A binder for this site had to cope with a surface made mostly of loops, where exposed backbone and small polar groups lay beside hydrophobic side chains and positive charges. Covering a hydrophobic patch releases water favorably, but covering a polar group costs energy unless it finds a new partner. The target was the probable chemoreceptor glutamine deamidase CheD from Chloroflexota, possibly one domain of it, and the binder was a helical minibinder of 85 residues. All structures and binding changes here were computed by a prediction model, with nothing measured in the lab.

Target sequence: MVGTTLNSLVVGLGELKYADQPGEELTCLGLGSCVAVSAWDRINKQGAMAHVVLPECNPGREPSPKFADIAVPELIENLKKMGAVPSRLEIKLVGGAHMTPASAPGIPAMRIGDRNIEAVKAQLKKLGLRAKAENLGGNNGRTVRLDVESGRVTVVIAGTELTNL

Starting binder: NKEEEKSIDILKDGEPKYAEAQAFLQNFYNFLIVFLKLSDKEANKKYDEAAKIVKRGIKKGLSLEELRKVLIEKMKKAQEEAERQ

Predicted complex (target, then binder):
Amino acid sequence: MVGTTLNSLVVGLGELKYADQPGEELTCLGLGSCVAVSAWDRINKQGAMAHVVLPECNPGREPSPKFADIAVPELIENLKKMGAVPSRLEIKLVGGAHMTPASAPGIPAMRIGDRNIEAVKAQLKKLGLRAKAENLGGNNGRTVRLDVESGRVTVVIAGTELTNL
Amino acid sequence: NKEEEKSIDILKDGEPKYAEAQAFLQNFYNFLIVFLKLSDKEANKKYDEAAKIVKRGIKKGLSLEELRKVLIEKMKKAQEEAERQ
Repeated sequence: MVGTTLNSLVVGLGELKYADQPGEELTCLGLGSCVAVSAWDRINKQGAMAHVVLPECNPGREPSPKFADIAVPELIENLKKMGAVPSRLEIKLVGGAHMTPASAPGIPAMRIGDRNIEAVKAQLKKLGLRAKAENLGGNNGRTVRLDVESGRVTVVIAGTELTNL
Repeated sequence: NKEEEKSIDILKDGEPKYAEAQAFLQNFYNFLIVFLKLSDKEANKKYDEAAKIVKRGIKKGLSLEELRKVLIEKMKKAQEEAERQ
């Protein structure tokens, strides 16, 4: 009954998505070591989300938005093309967990989540931007949703803990 | 639009019980790319196989711990294959 049905746009691994209509929602499901970068223009009610998988595009790999050094600049540039003003963007970061268990002998402890966080923040800094809020690190999967009309970012951790950023 | 997501596992939107399984799959993917240095094509193929197994395991009622163990075994197998090549 209260029942505005949100049109949920899932942002898959290494994808960028944009939304600007009331009732639209951008979502990254099940963030482990990946980092979701959300950006929202309060005036234009325009939202964007990147699902960053890896910290940087090393030489020899094809450029792709799965890398922070491609995704973050591209996310901001595309918002600008839609009419958003970068200095006005509310940027929030979610994810970057460490999911590799210590009980997996022979599998190295890769802290890709930490590297993704560092890379995303470095790219934002190069653009003169910084996150307004963060929910990063730890050992639990997260789901993040950005409500395009309100700019509210909601994080669900391990299926039970809900935090508004 | 008709564009489908590349063979990335598609879990129900808003289902918290699947979020941890998706996070395990993301960790598996990162292992393939970063540690094993597989090409995108090879990593995507192995990811798609793992995602299907995880999806079937969820339907069969496997616990999150059982699913984690399945993915750890797939990591070990992929590592052995990469070292032989």

The binder's helix 2 made most of the initial contacts, with helices 3 and 4 adding others. Each mutant was built on, and compared with, the best design so far, called the parent sequence. Swaps always refer to the binder.

## Mutant 1: N30D

In helix 2, the binder's N30 hydrogen-bonded to the target's S33 and rested against its I112. Replacing it with aspartate was predicted to destabilize the complex, and the swap was dropped.

The mutant could not be placed on the target with confidence, so its contacts were unknown. Aspartate keeps the shape of asparagine but trades a hydrogen-bond donor for a negative charge, which may have been costly beside a hydrophobic side chain.

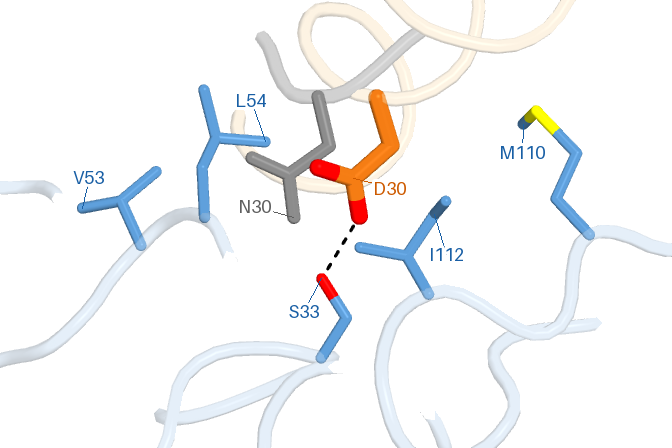
N30D near the target's S33, M110 and I112, with the old side chain in gray, the new one in orange and target residues in blue. These views use one predicted model apiece and draw its polar contacts as dashes; the text follows the consensus of the predictions, so the two can differ.

## Mutant 2: I8W

The binder's I8 lay in a loop and had no lasting contact with the target. Tryptophan there was predicted to be neutral, so the parent sequence stayed as it was.

W8 reached the target's L13, and the binder's F31 picked up the target's P108. Extra contact did not bring a better prediction, perhaps because the binder's Q26 and Y47 already covered part of L13.

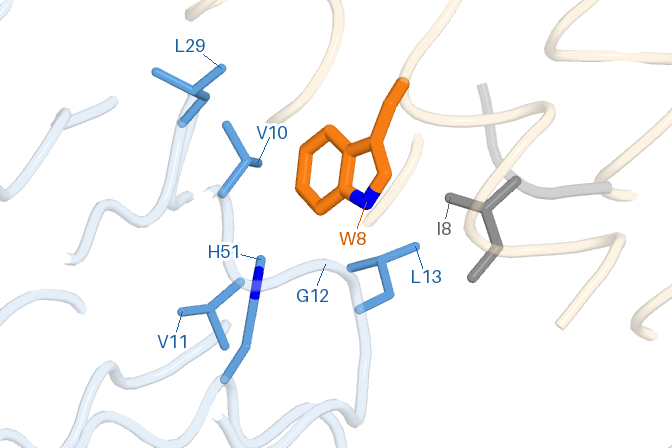
I8W near the target's V10, L13 and L29, with the old binder overlaid on the new pose.

## Mutant 3: K76L

In helix 4, the binder's K76 leaned on the target's I107. A swap to leucine was predicted to leave the stability of the complex about the same, and it was not kept.

L76 retained I107 and added the target's G106. The hydrocarbon stem of lysine can pack much as leucine does, which probably explains why the two were interchangeable.

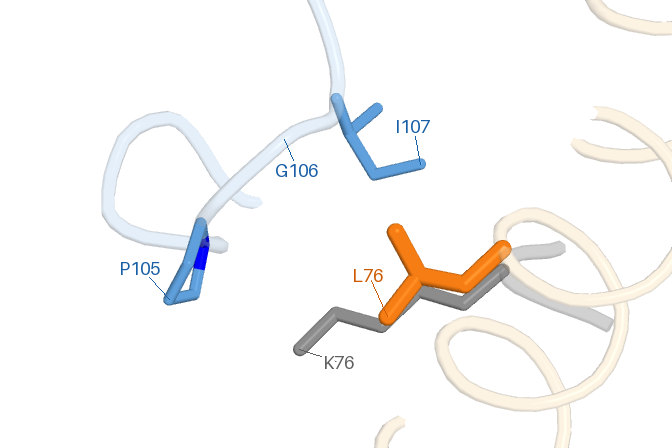
K76L beside the target's P105, G106 and I107.

## Mutant 4: E5P+F31I

The binder's E5, in helix 1, made no persistent target contact, whereas F31, in helix 2, lay against the target's I107 and M110. Together, proline at 5 and isoleucine at 31 were predicted to be neutral, and neither was carried forward.

P5 met the target's L13, I31 kept M110 but lost I107, and the binder's N30 gained the target's L54. The ring at 31 seemed dispensable in this combination, although a loss from one swap could have been masked by a gain from the other.

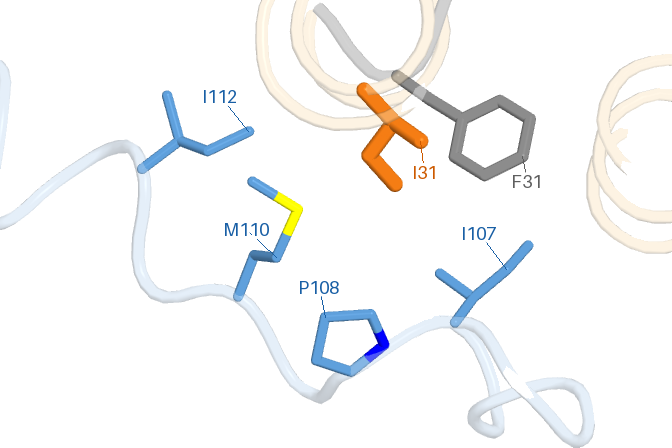
F31I beside the target's I107, P108, M110 and I112.

## Mutant 5: D40E+R68Y

In helix 3, the binder's D40 formed salt bridges with the target's R61 and K66, while R68 in helix 4 contacted the target's P101. The double mutant was predicted to be deleterious and was discarded.

No reliable binding pose emerged. Glutamate preserves the charge but carries it one methylene farther out, possibly a poor fit between two partners, and tyrosine replaces a flexible cation with a rigid ring. Either swap could have been responsible.

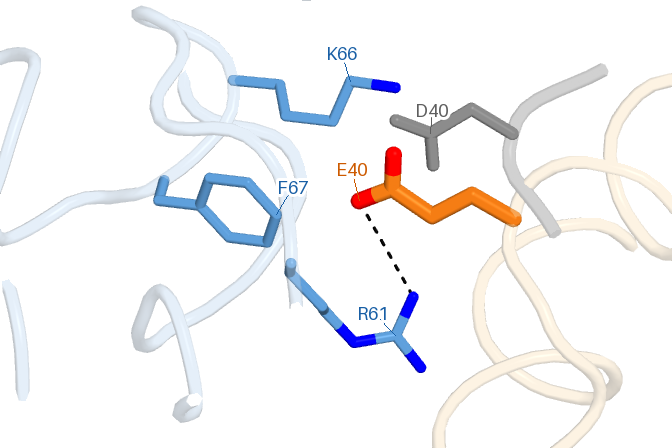
D40E near the target's R61, K66 and F67.

## Mutant 6: Y29Q

The binder's Y29, in helix 2, did two jobs: it packed against the target's V53 and hydrogen-bonded to its K66. Glutamine was predicted to destabilize the complex, so tyrosine stayed.

The pose was again too uncertain for contacts to be read. Glutamine can form hydrogen bonds, but it lacks the broad face and reach of tyrosine and probably could not serve both partners.

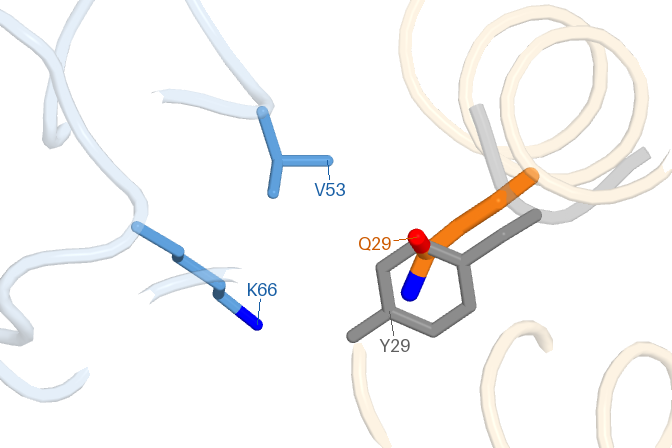
Y29Q near the target's V53 and K66.

## Mutant 7: L11I

L11, early in the binder's helix 2, only grazed the target's L29. Its isomer isoleucine was predicted to be neutral, leaving the parent sequence unchanged.

I11 had no consistent contact with the target. Moving a methyl branch at the fringe of the interface apparently put little at stake.

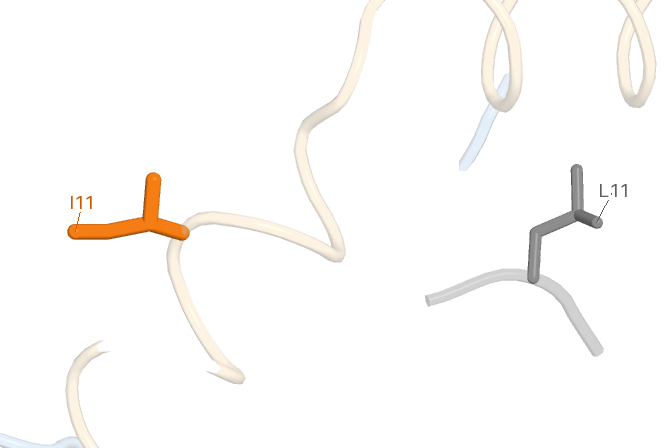
L11I, with the old binder overlaid on the new pose and no target residue near enough to be drawn.

## Mutant 8: Q26E+N27F

In helix 2, the binder's Q26 packed against the target's L13 and C34 and hydrogen-bonded to H51 and the backbone of G30 and G32. Its neighbor N27 touched the target's M99 and hydrogen-bonded to T100. This pair of swaps was predicted to stabilize the complex, and the mutant became the parent sequence.

E26 gave up the bond to G30, kept the other contacts and added the target's L31. F27 lost the hydrogen bond but spread across the target's M99, T100, P101, I107 and M110. Nearby, the binder's F24 moved from M99 to P101, and its F35 lost M110.

Both swaps made chemical sense, since a carboxylate can accept hydrogen bonds from backbone NH groups and histidine, and a phenyl ring suits a hydrophobic patch. Neither was tested alone, so the credit belonged to the pair.

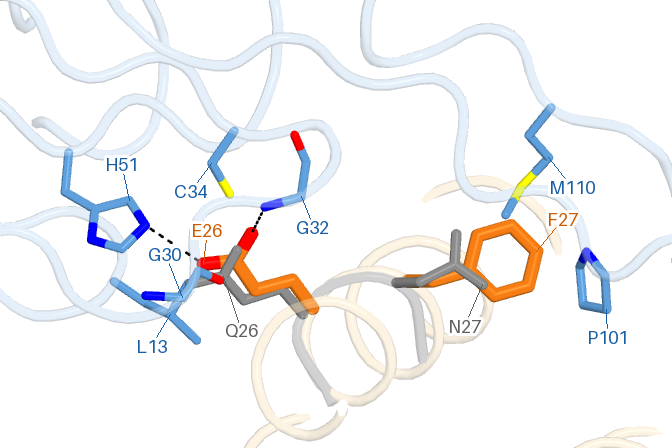
Q26E+N27F among the target's L13, G32, C34, H51, P101 and M110.

## Mutant 9: Y18P+D40N

The binder's Y18, in helix 2, had no regular target contact, and D40 still bridged the target's R61 and K66. The combination was predicted to be strongly deleterious and was rejected.

The model found no pose it could trust. Proline lacks the backbone NH that a helix needs and may have distorted the main binding helix, while asparagine removed the charge behind two salt bridges. Both mutants altering D40 had fared poorly, but each carried a second swap, so the role of D40 remained an inference.

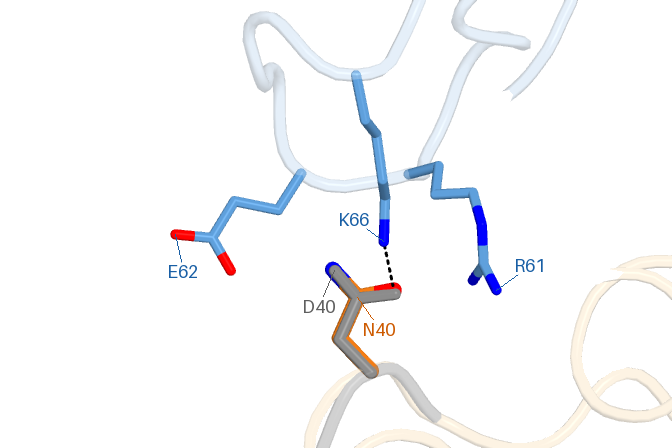
D40N near the target's R61, E62 and K66.

## Mutant 10: I72K

In the current parent sequence, I72 of helix 4 lightly brushed the target's P101 and A104. Lysine was predicted to destabilize the complex and was not adopted.

K72 made only a glancing contact with the target's S103, and the binder's F24 lost P101. Such light contacts did not fully explain the result, though isoleucine may have helped to position neighboring hydrophobic side chains.

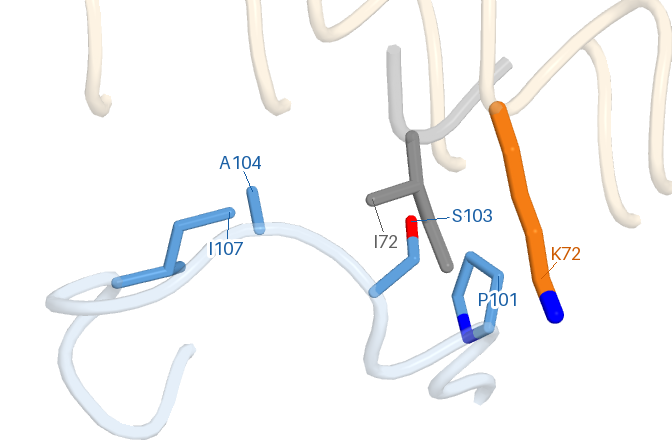
I72K near the target's P101, S103, A104 and I107.

## Mutant 11: A23T

The binder's A23, in helix 2, shared a backbone-to-backbone hydrogen bond with the target's G30 and touched its M99. Threonine was predicted to be beneficial and joined the parent sequence.

The pose shifted, and T23 packed against G30 without the backbone bond. The binder's E26 gained hydrogen bonds to the backbone of the target's S33 and C34, and its Y29 reached the target's L13. In exchange, the binder's F24 lost P101 and its L38 lost a backbone hydrogen bond to the target's R61. The slightly larger side chain may have reseated the helix so that the E26 carboxylate found more partners.

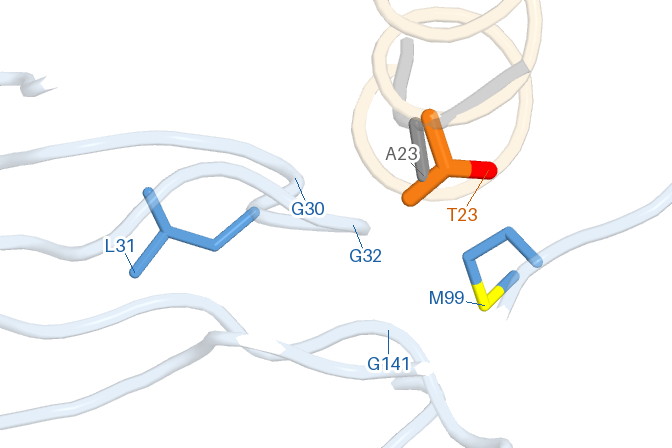
A23T beside the target's G30, L31, G32 and M99.

## Mutant 12: F35V

Near the end of helix 2, the binder's F35 rested on the target's P108. The swap to valine was predicted to be deleterious, and phenylalanine was retained.

V35 touched both P108 and the target's M110, and the binder's N30 also gained M110, so the contacts alone did not account for the outcome. An aromatic ring may have covered proline better, and the β-branched valine is also less favorable in a helix.

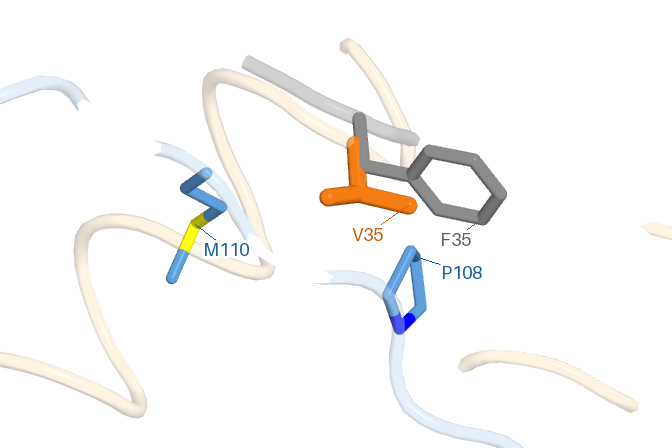
F35V beside the target's P108 and M110.

## Mutant 13: Q22D

The binder's Q22, in helix 2, lay against the target's L29 and G30. Aspartate was predicted to destabilize the complex, so the parent sequence stood.

D22 kept L29 but no longer reached G30, while the binder's I33 gained the target's R61. The shorter side chain probably offered less packing surface and held an unpaired charge near a leucine.

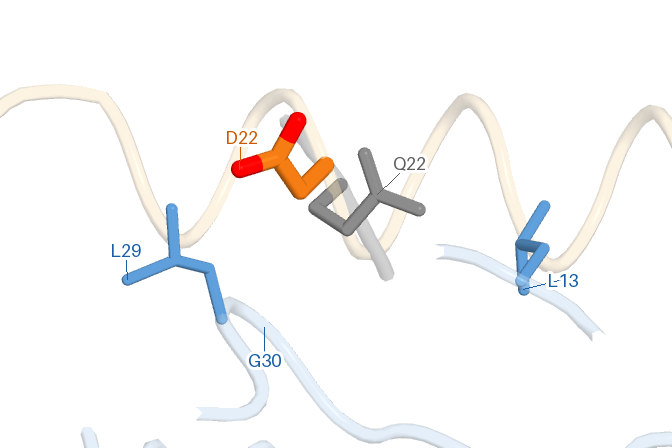
Q22D near the target's L13, L29 and G30.

## Mutant 14: N44D

In helix 3, the binder's N44 had no sustained contact with the target. Aspartate was predicted to stabilize the complex, and this mutant became the parent sequence.

D44 formed a salt bridge with the target's K66, and the pose shifted. The binder's E15 now packed against the target's L29, T23 formed the backbone bond with G30, and F24 returned to P101. The same chemical change had been unfavorable at position 30, and the likely difference was that here the new charge had a positive partner.

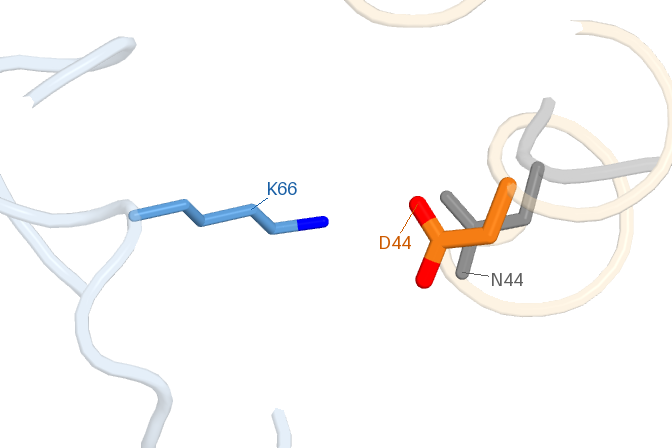
N44D beside the target's K66.

## Mutant 15: K12S+E26T

The binder's K12, in helix 2, made only slight contact with the target's T5. E26 packed against the target's L13, L31 and C34 and hydrogen-bonded to H51 and the backbone of G32 and C34. The two swaps were predicted to destabilize the complex severely and were dropped.

S12 skimmed the target's V10 and L29, while T26 kept only L13 and none of the hydrogen bonds. The binder's E15 and Y18 both lost L29, and E15 also lost a salt bridge with the target's R145, although V34 gained the target's I112. Threonine was probably too short to reach the polar pocket, but a contribution from K12S could not be excluded.

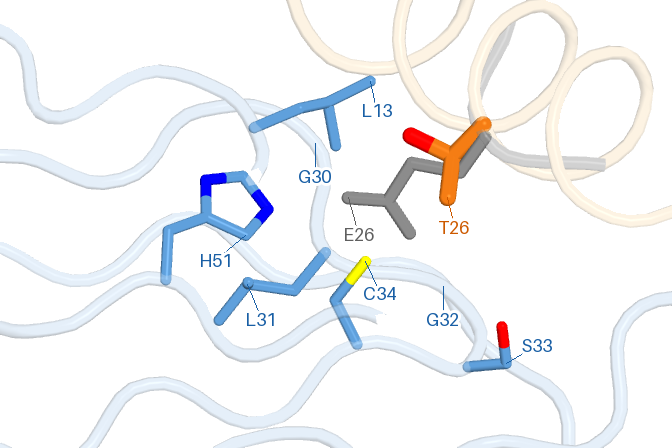
E26T near the target's L13, G32, S33, C34 and H51.

## What the predictions favored

The best design was mutant 14, carrying A23T+Q26E+N27F+N44D. Its interface was modelled with confidence, and it was predicted to form a much more stable complex than the starting binder.

Final binder: NKEEEKSIDILKDGEPKYAEAQTFLEFFYNFLIVFLKLSDKEADKKYDEAAKIVKRGIKKGLSLEELRKVLIEKMKKAQEEAERQ

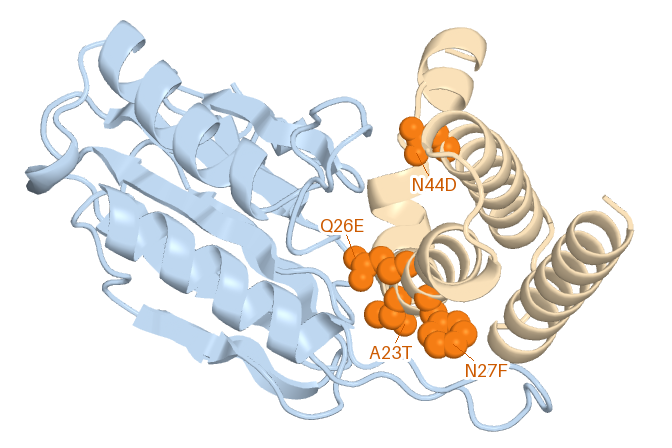
The final complex, with the target in pale blue, the binder in pale orange and the side chains that differ from the start as orange spheres.

The predictions favored a binder whose helix 2 placed a long hydrogen-bond acceptor, E26, against the target's H51 and the backbone of G32 and C34. Around it, they preferred threonine to alanine at 23, glutamine to aspartate at 22, and a neutral N30 facing the target's S33. The target's hydrophobic stretch of P101, I107, P108 and M110 was best served by large nonpolar side chains, notably the binder's F27 and F35, with isoleucine preferred to lysine nearby at 72. The target's R61 and K66 were matched by the binder's acidic D40 and D44, while Y29 linked K66 to hydrophobic packing on V53. The evidence for positions 26, 27 and 40 came from paired swaps and was less direct.

Binder positions 8, 11 and 76 tolerated the swaps tried, with no predicted gain. The predictions argued against introducing charges without partners, shortening the side chains at 22 and 26, removing the rings at 29 and 35 and, more tentatively, placing proline within the main binding helix.